Q: A phenylalanine stands out as the only aromatic residue on the strands of this site, which otherwise consists mostly of helices. The target is a DUF4262 domain-containing protein from Vibrio, possibly just one domain of it, and the binder is a 72-residue minibinder.

Target: MNTFESFLCELHDHIKPEDFLASLYGDIRRCIKSHGVFVLATPDFTYSIGHAYHDWPDIVINHPAHTTAHMIIMQLHHHWKEHGFALGRNDHVIQTKNGQKLPVFIEEIAHPEALVDEYTVQANNFYCSHPEYVKTAPRFVQVYFPDEKGMLPFEDGFNQVFAQPSLNELNNSKNEHLST

Starting binder: MERREVTIRSSEGNEYRVLIEKAGKFRRFTISSPEGELARFEGFGDKELLILPSPNFDDEVEEVYERALALA

Backbone model:
């Protein structure tokens, strides 16, 4: 039983799980219709739902800074709508208060199926129950944002308060001890 | 579900309506401005579960949530 299924079991004593899910899915559908994307945050990370409707990958930002993550996701959504999807460095979606452009880095998640039980739980559940919102198989990217000095997580001197662990590297570590 | 509504003024002086809903351990805080809903914060007991932001979600909304949580 995954973490979300365990949560639903505990929730049953307080409200009906089907009412909880119906409300959540209604919000997801409304936001996709209104804005093209839904953003969901947990205490530790933030991700999008609805990009599979546009044949784009959804975004995961692996850091607890929810407002920063939400802003970046919305800015990338808008940027991709105007200019198309692209991986790698993007210098056009965030800036300092004085207008200095800052980078984000967009990395493909090689094994999106490894995320469904721990990270992108609600996206997986939504897409499985709403196949009309999926043009192709759902994909994800991890987006990294810079520290206060404008440095990305893989650069020397990066401030570790802004640590954003690579989901590809975490999945590789788990898969290595399962190789037998 | 139990419902309570409060008005909270942020440190910037802006006023927000916060709808507090509870059912046992489940809690939902819906924060709105006159222009509409800004975010929902869902929790279970003392654990934070989900944040459902709108496009206008920002740090001020999170400040308001923390103050509303302290009242509840």
């Amino acid at each position: 039983m995954n973490t979300f299924e365990s949560f639903l079991c505990e929730l049953h004593d307080h409200i009906k799980p089907e009412d909880f899910l119906a409300s959540l899915y209604g919000d997801i559908r409304r936001c996709i219709k209104s804005h093209g994307v839904f953003v969901l945050a947990t205490p530790d990370f933030t991700y999008s739902i609805g990009h599979a409707y546009h044949d784009w990958p959804d975004i995961v930002i692996n850091h607890p800074a929810h407002t920063t993550a939400h802003m970046i996701i919305m800015q990338l959504h808008h940027h991709w709508k105007e200019h198309g999807f692209a991986l790698g460095r993007n210098d056009h979606v965030i800036q300092t208060k004085n207008g200095q452009k800052l980078p984000v880095f967009i990395e493909e998640i090689a094994h999106p199926e490894a995320l469904v039980d721990e990270y992108t739980v609600q996206a997986n559940n939504f897409y499985c129950s709403h196949p009309e919102y999926v043009k192709t198989a759902p994909r994800f990217v991890q987006v990294y944002f810079p520290d206060e000095k404008g440095m990305l997580p893989f650069e020397d001197g990066f401030n570790q308060v802004f640590a954003q662990p690579s989901l590809n590297e975490l999945n590789n570590s788990k898969n290595e001890h399962l190789s037998t | 579900m139990e419902r309570r509504e409060v008005t909270i003024r942020s440190s910037e002086g802006n006023e927000y309506r916060v709808l507090i809903e509870k059912a046992g351990k489940f809690r939902r805080f819906t924060i709105s401005s006159p222009e509409g809903e800004l975010a929902r914060f869902e929790g279970f007991g003392d654990k934070e579960l989900l944040i459902l932001p709108s496009p206008n979600f920002d740090d001020e909304v999170e400040e308001v949530y923390e103050r509303a949580l302290a009242l509840a």

How do they meet?

A: All structures and binding outcomes here are computed, not measured. The binder's fifth strand lies along the target strand carrying that phenylalanine, Phe38. Neighbouring binder strands face the target's Phe7 to Asp27, while a loop and the start of a helix reach its His66, Thr67 and His70. Each variant is compared with the parent sequence, the best design up to that point.

Q: What happens with glutamine in place of the binder's Lys25 and tryptophan in place of Leu52?

A: The variant ranks far lower, with no reliable docking. Loop residue Lys25 touches the target's His14 in the parent, and strand residue Leu52 rests on its Phe38 and Leu40. Tryptophan may be too bulky there, but either mutation could be responsible.

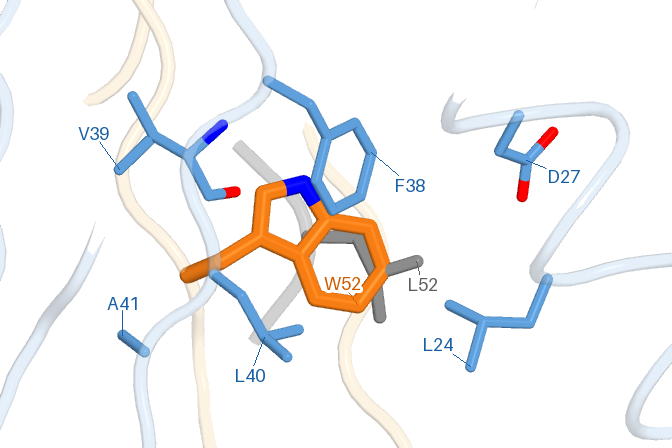
Tryptophan in place of Leu52, overlaid on the parent's pose near target Phe38 and Leu40, with the old side chain gray, the new one orange and target residues blue. These views use one predicted model apiece and draw its polar contacts as dashes; the description keeps to bonds found in a majority of the models.

Q: And proline in place of Ile51?

A: The predicted effect is strongly negative, leaving the pose uncertain. Ile51 forms a backbone hydrogen bond with the target's Ala41. Proline lacks an amide hydrogen and fits strands poorly, so it probably disrupts the pairing.

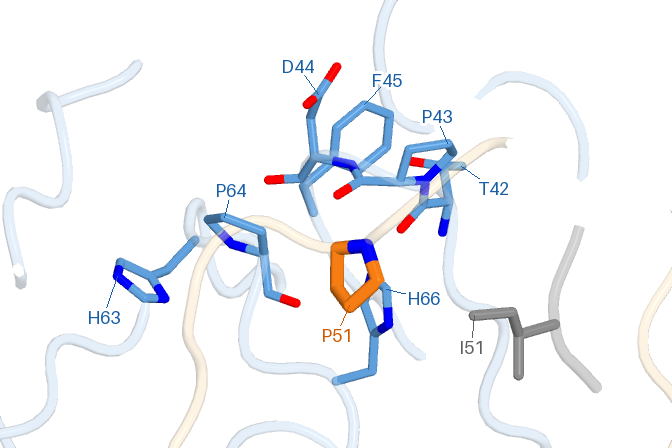
Proline in place of Ile51, overlaid on the parent's pose near target Thr42, Pro43 and His66.

Q: What about lysine in place of Glu42?

A: It ranks about level, so the parent stays. On the fourth strand, Glu42 lies against the target's Phe20, whereas lysine hydrogen-bonds to its Ser23 and forms a salt bridge with Asp27. Lost contacts with target Phe7 and His66 may offset those gains.

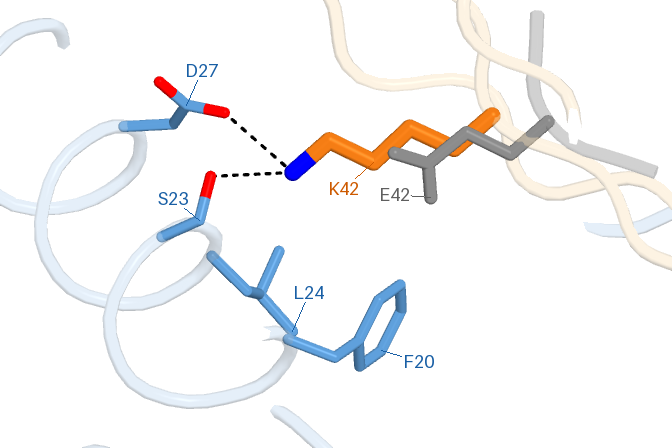
Lysine in place of Glu42, with target Phe20, Ser23 and Asp27.

Q: Isoleucine in place of Phe57?

A: This is a much poorer predicted binder, with no dependable pose. From its loop, Phe57 covers the target's His66, Thr67 and His70. Isoleucine is also hydrophobic but lacks the flat ring that plausibly suits those histidines.

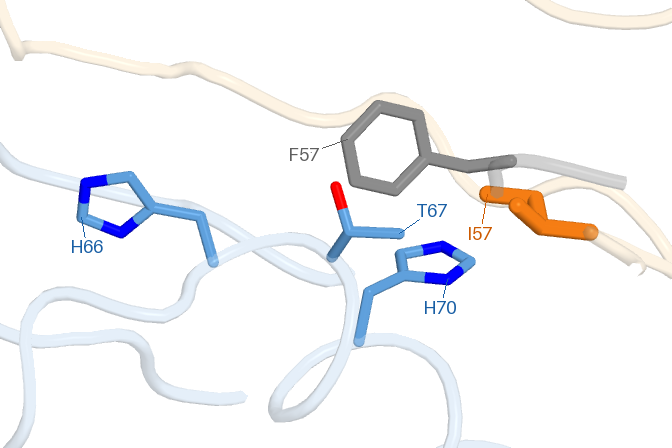
Isoleucine in place of Phe57, with target His66, Thr67 and His70.

Q: How about isoleucine in place of Leu49 with glycine in place of Asp58?

A: The pair is predicted to weaken binding greatly, and the docking becomes unreliable. Leu49, on the fifth strand, meets the target's Phe7, while loop residue Asp58 only grazes its Thr67. Altered branching or a looser loop could each be the cause.

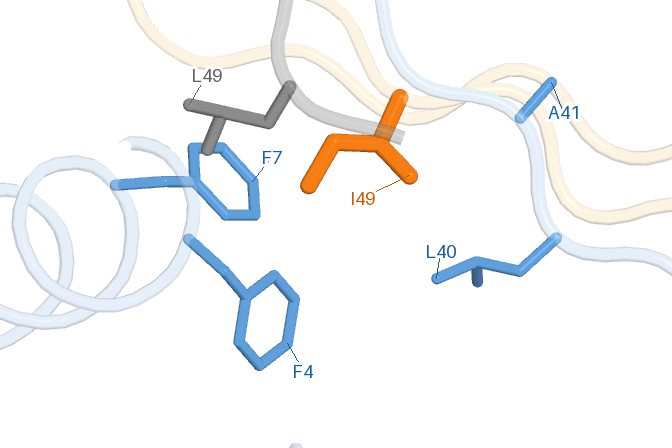
Isoleucine in place of Leu49, with target Phe4, Phe7 and Leu40.

Q: Threonine in place of Pro55?

A: It ranks lower, without a trustworthy pose. Pro55 sits against the target's His35, and its ring may also steady the loop leading to Phe57, which threonine would do less well.

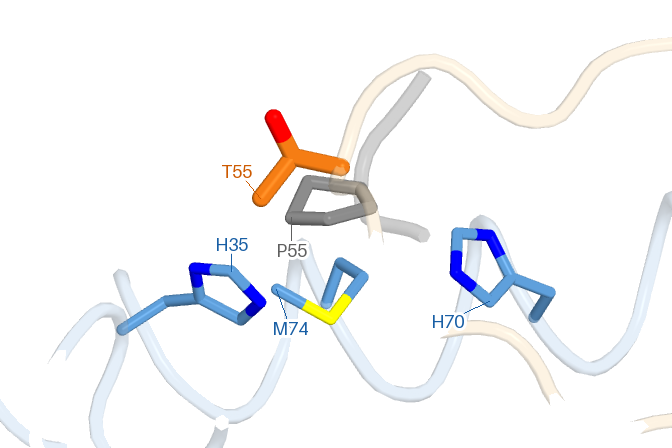
Threonine in place of Pro55, with target His35, His70 and Met74.

Q: What does glutamine in place of Arg40 do?

A: It is expected to hurt badly, and no clear binding mode emerges. Arg40, on the fourth strand, forms a salt bridge with the target's Asp27. Neutral glutamine cannot, suggesting that the charge is useful despite the target's nearby Arg30.

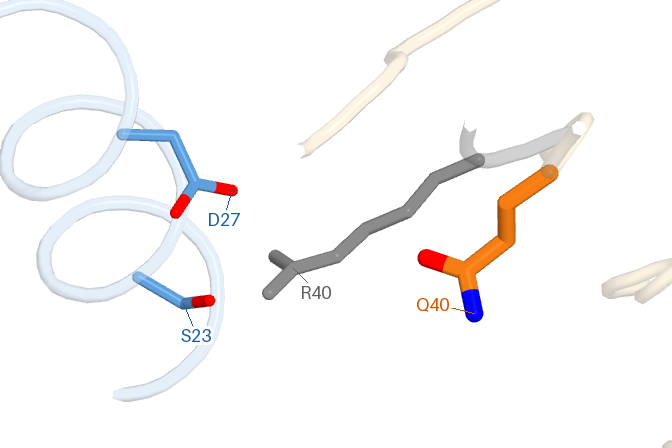
Glutamine in place of Arg40, with target Ser23 and Asp27.

Q: Alanine in place of Leu49, together with glutamate in place of Asp58?

A: The variant falls far down the ranking and cannot be placed with confidence. Alanine may be too short to reach the target's Phe7, but position 58 changes too, so the cause remains open.

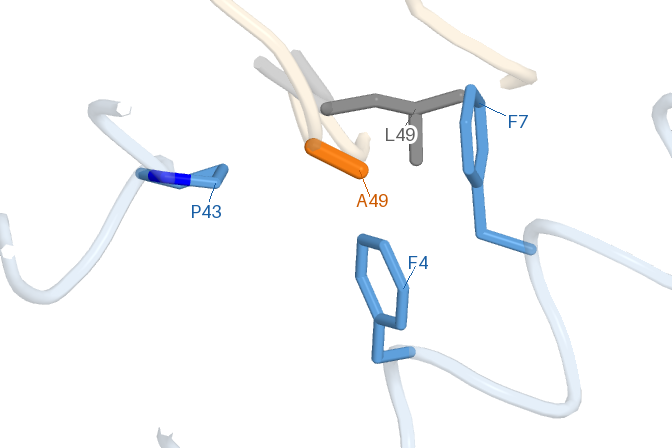
Alanine in place of Leu49, with target Phe4, Phe7 and Pro43.

Q: And proline in place of Glu62?

A: Predicted binding is far weaker, with the pose in doubt. Glu62 hydrogen-bonds to the target's His66 from the binder's helix. Proline cannot supply that bond and may distort the helix.

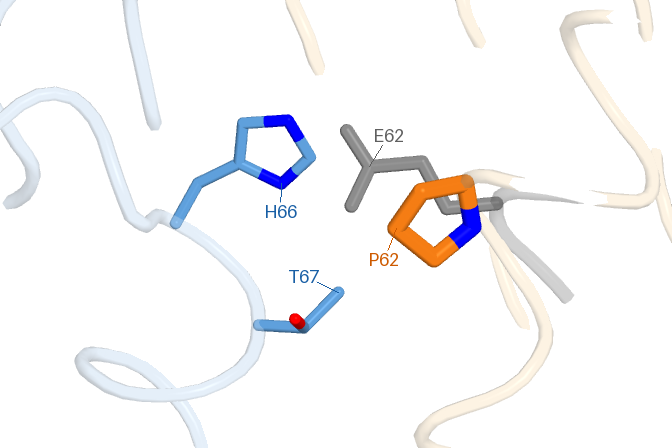
Proline in place of Glu62, with target His66 and Thr67.

Q: Valine in place of Leu52?

A: The prediction is essentially unchanged, and the parent stands. The shorter valine keeps the target's Phe38 but loses its Leu40. The binder's Leu50 picks up target Phe20, perhaps compensating.

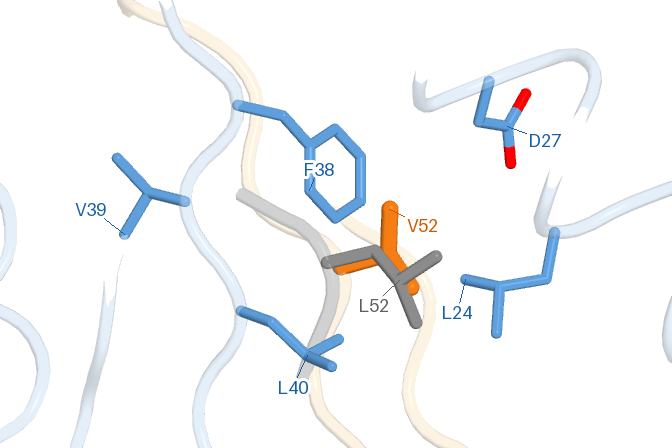
Valine in place of Leu52, with target Phe38, Val39 and Leu40.

Q: Isoleucine in place of Leu52?

A: This is a better predicted binder and becomes the parent sequence. The pose shifts: Ile52 leaves the target's Phe38 and Leu40 for its Val39 and His70, forming a backbone hydrogen bond with Val39. The binder's Leu50 now pairs with target Ala41, and Leu49 trades Phe7 for Leu40. Isoleucine's beta-branching favors strands, but valine shares that trait, so the extra carbon probably matters too.

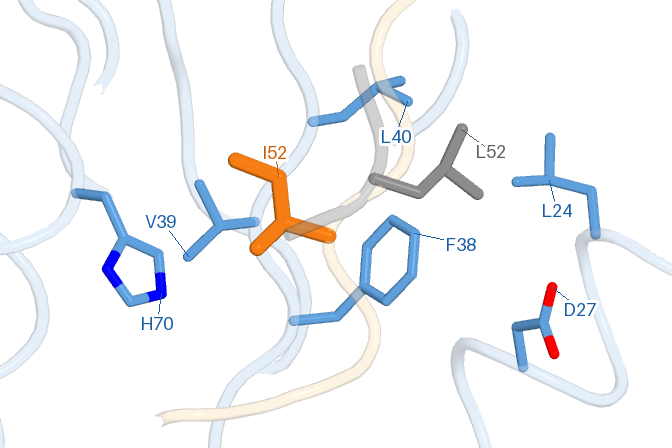
Isoleucine in place of Leu52, with target Phe38, Val39, Leu40 and His70.

Q: What about lysine in place of Phe26 with valine in place of Ile52?

A: The predicted effect is heavily negative, and no credible pose remains. Phe26, on the third strand, covers the target's Leu11, His14 and Ile15, a largely nonpolar patch ill-suited to a charge. Valine may also undo isoleucine's benefit, so the contributions cannot be separated.

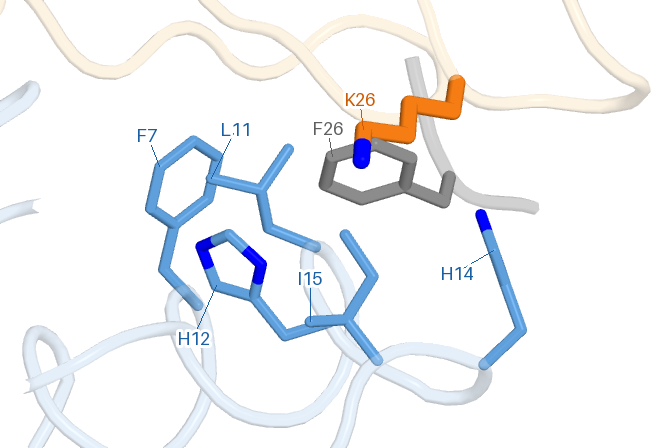
Lysine in place of Phe26, with target Leu11, His14 and Ile15.

Q: Tyrosine in place of Glu48 and aspartate in place of Leu50?

A: Together they rank much lower. Tyrosine only brushes the target's Pro43, which Glu48 rests against. Asp50 gives up the backbone bond to target Ala41 and lies by hydrophobic Leu40, while the shifted pose also loses Ile52's bond to Val39. Disrupted strand pairing is a plausible cause, though neither mutation is isolated.

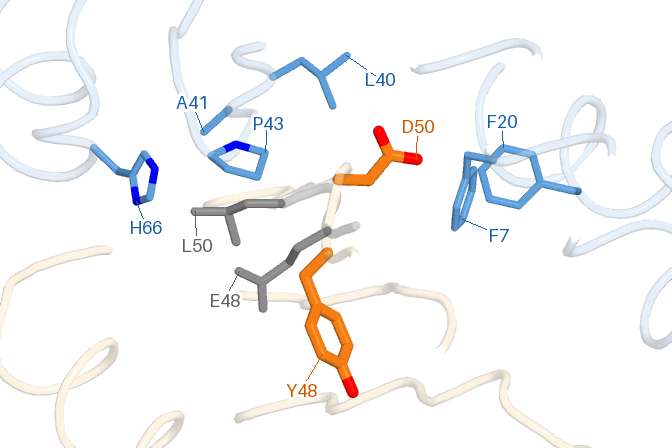
Aspartate in place of Leu50 and tyrosine in place of Glu48, with target Leu40, Ala41, Pro43 and His66.

Q: Lysine in place of Phe44 and lysine in place of the binder's Arg67?

A: These are predicted to strengthen binding, and both carry forward. Phe44, on the fourth strand, lies against the target's Phe7, Glu10 and His14. Lys44 instead hydrogen-bonds to the backbone of target Glu10, touches Leu11 and forms a salt bridge with Asp13, chemistry that suits this acidic stretch. The binder's helical position 67 has no lasting target contact either way, but an indirect contribution is possible.

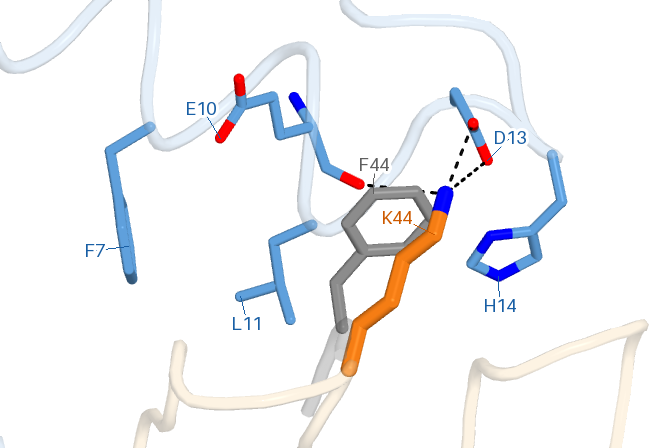
Lysine in place of Phe44, with target Glu10, Leu11 and Asp13.

Q: Serine in place of Phe57?

A: It is expected to hurt severely, with no convincing docking. Phe57 covers the target's His66, Thr67 and His70, and its backbone hydrogen-bonds to His70. Small, polar serine presumably leaves that surface bare.

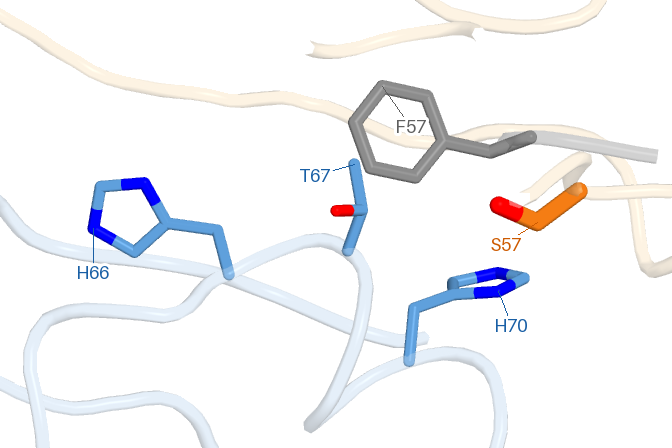
Serine in place of Phe57, with target His66, Thr67 and His70.

Q: Histidine in place of Phe26?

A: That makes a poorer predicted binder. In this parent, Phe26 reaches the target's Leu11, His12 and His14, while histidine retains only Leu11. The smaller, more polar ring seems to cover the patch less well.

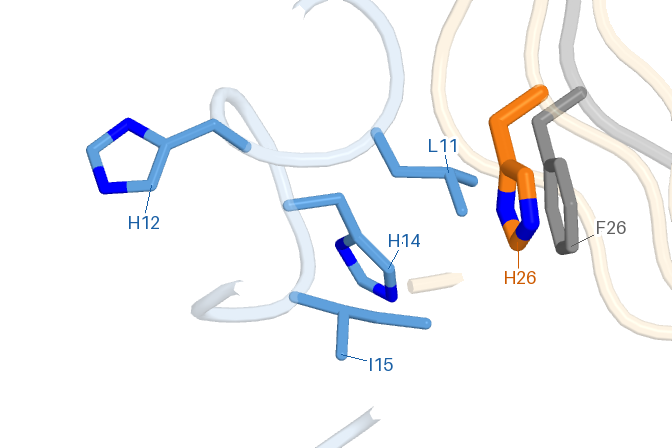
Histidine in place of Phe26, with target Leu11, His12 and His14.

Q: Tyrosine in place of Arg40 with asparagine in place of Phe57?

A: The variant ranks far below the parent, its pose unresolved. It removes both the charge facing the target's Asp27 and the ring facing its His66 and His70. Earlier single mutations at each position also ranked far lower, so either could suffice.

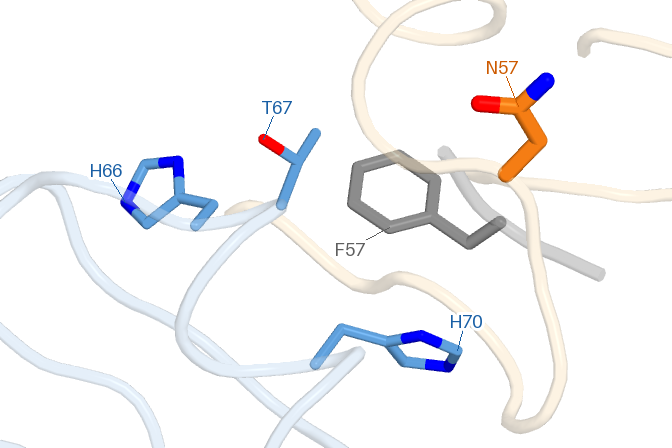
Asparagine in place of Phe57, overlaid on the parent's pose near target His66, Thr67 and His70.

Q: Tyrosine in place of Phe26 and tyrosine in place of Phe41?

A: The predicted effect is positive, and both are kept. Tyr26 retains a large ring against the target's Leu11 and His14, exchanging His12 for Ile15. The binder's Ile51 gains target Leu24, although Lys44 loses its salt bridge. Position 41, on the binder's fourth strand, has no persistent target contact before or after. The contacts do not clearly explain the gain, and neither tyrosine can take sole credit.

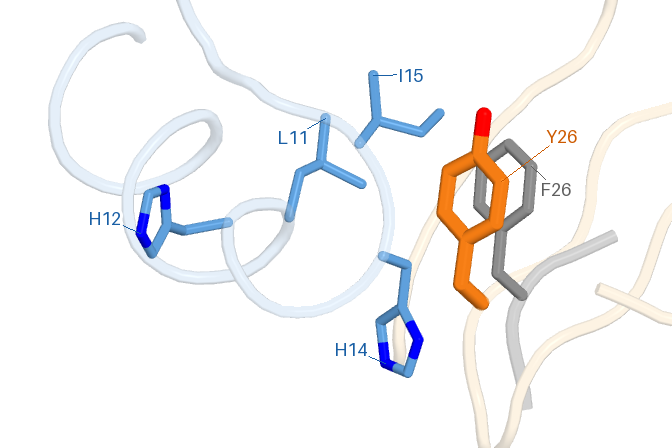
Tyrosine in place of Phe26, with target Leu11, His14 and Ile15.

Q: Which design is best overall?

A: That last variant, which carries Tyr26, Tyr41, Lys44, Ile52 and Lys67. It ranks far above the start, with a confidently predicted interface.

Final binder: MERREVTIRSSEGNEYRVLIEKAGKYRRFTISSPEGELARYEGKGDKELLIIPSPNFDDEVEEVYEKALALA

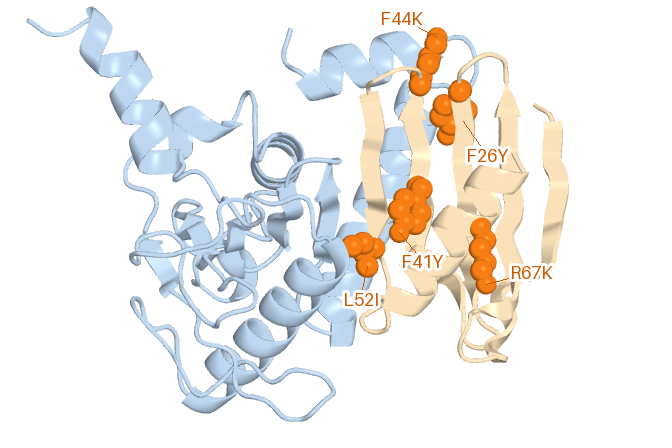
The final complex, with the target pale blue, the binder pale orange and side chains that differ from the start as orange spheres.

Q: What does this target want from a binder?

A: The predictions favor a hydrophobic strand at binder positions 49 to 52, with Leu50 and Ile52 pairing their backbones with the target's Ala41 and Val39. Leu49 and Ile51 cover the target's Phe7, Phe20, Leu24, Phe38 and Leu40.

On one flank, they favor the binder's Phe57 against target His66, Thr67 and His70, with Pro55 beside target His35. On the other, they favor phenylalanine or tyrosine at 26 over target Leu11 and His14, and arginine at 40 facing target Asp27. Lysine at 44 appears to suit target Glu10, though it arrives with a second mutation.

They disfavor proline at 51 or 62, histidine at 26, and giving up Arg40, Pro55 or the ring at 57. On the weaker evidence of paired mutations, they also disfavor tryptophan at 52, aspartate at 50, lysine at 26 and replacing Leu49.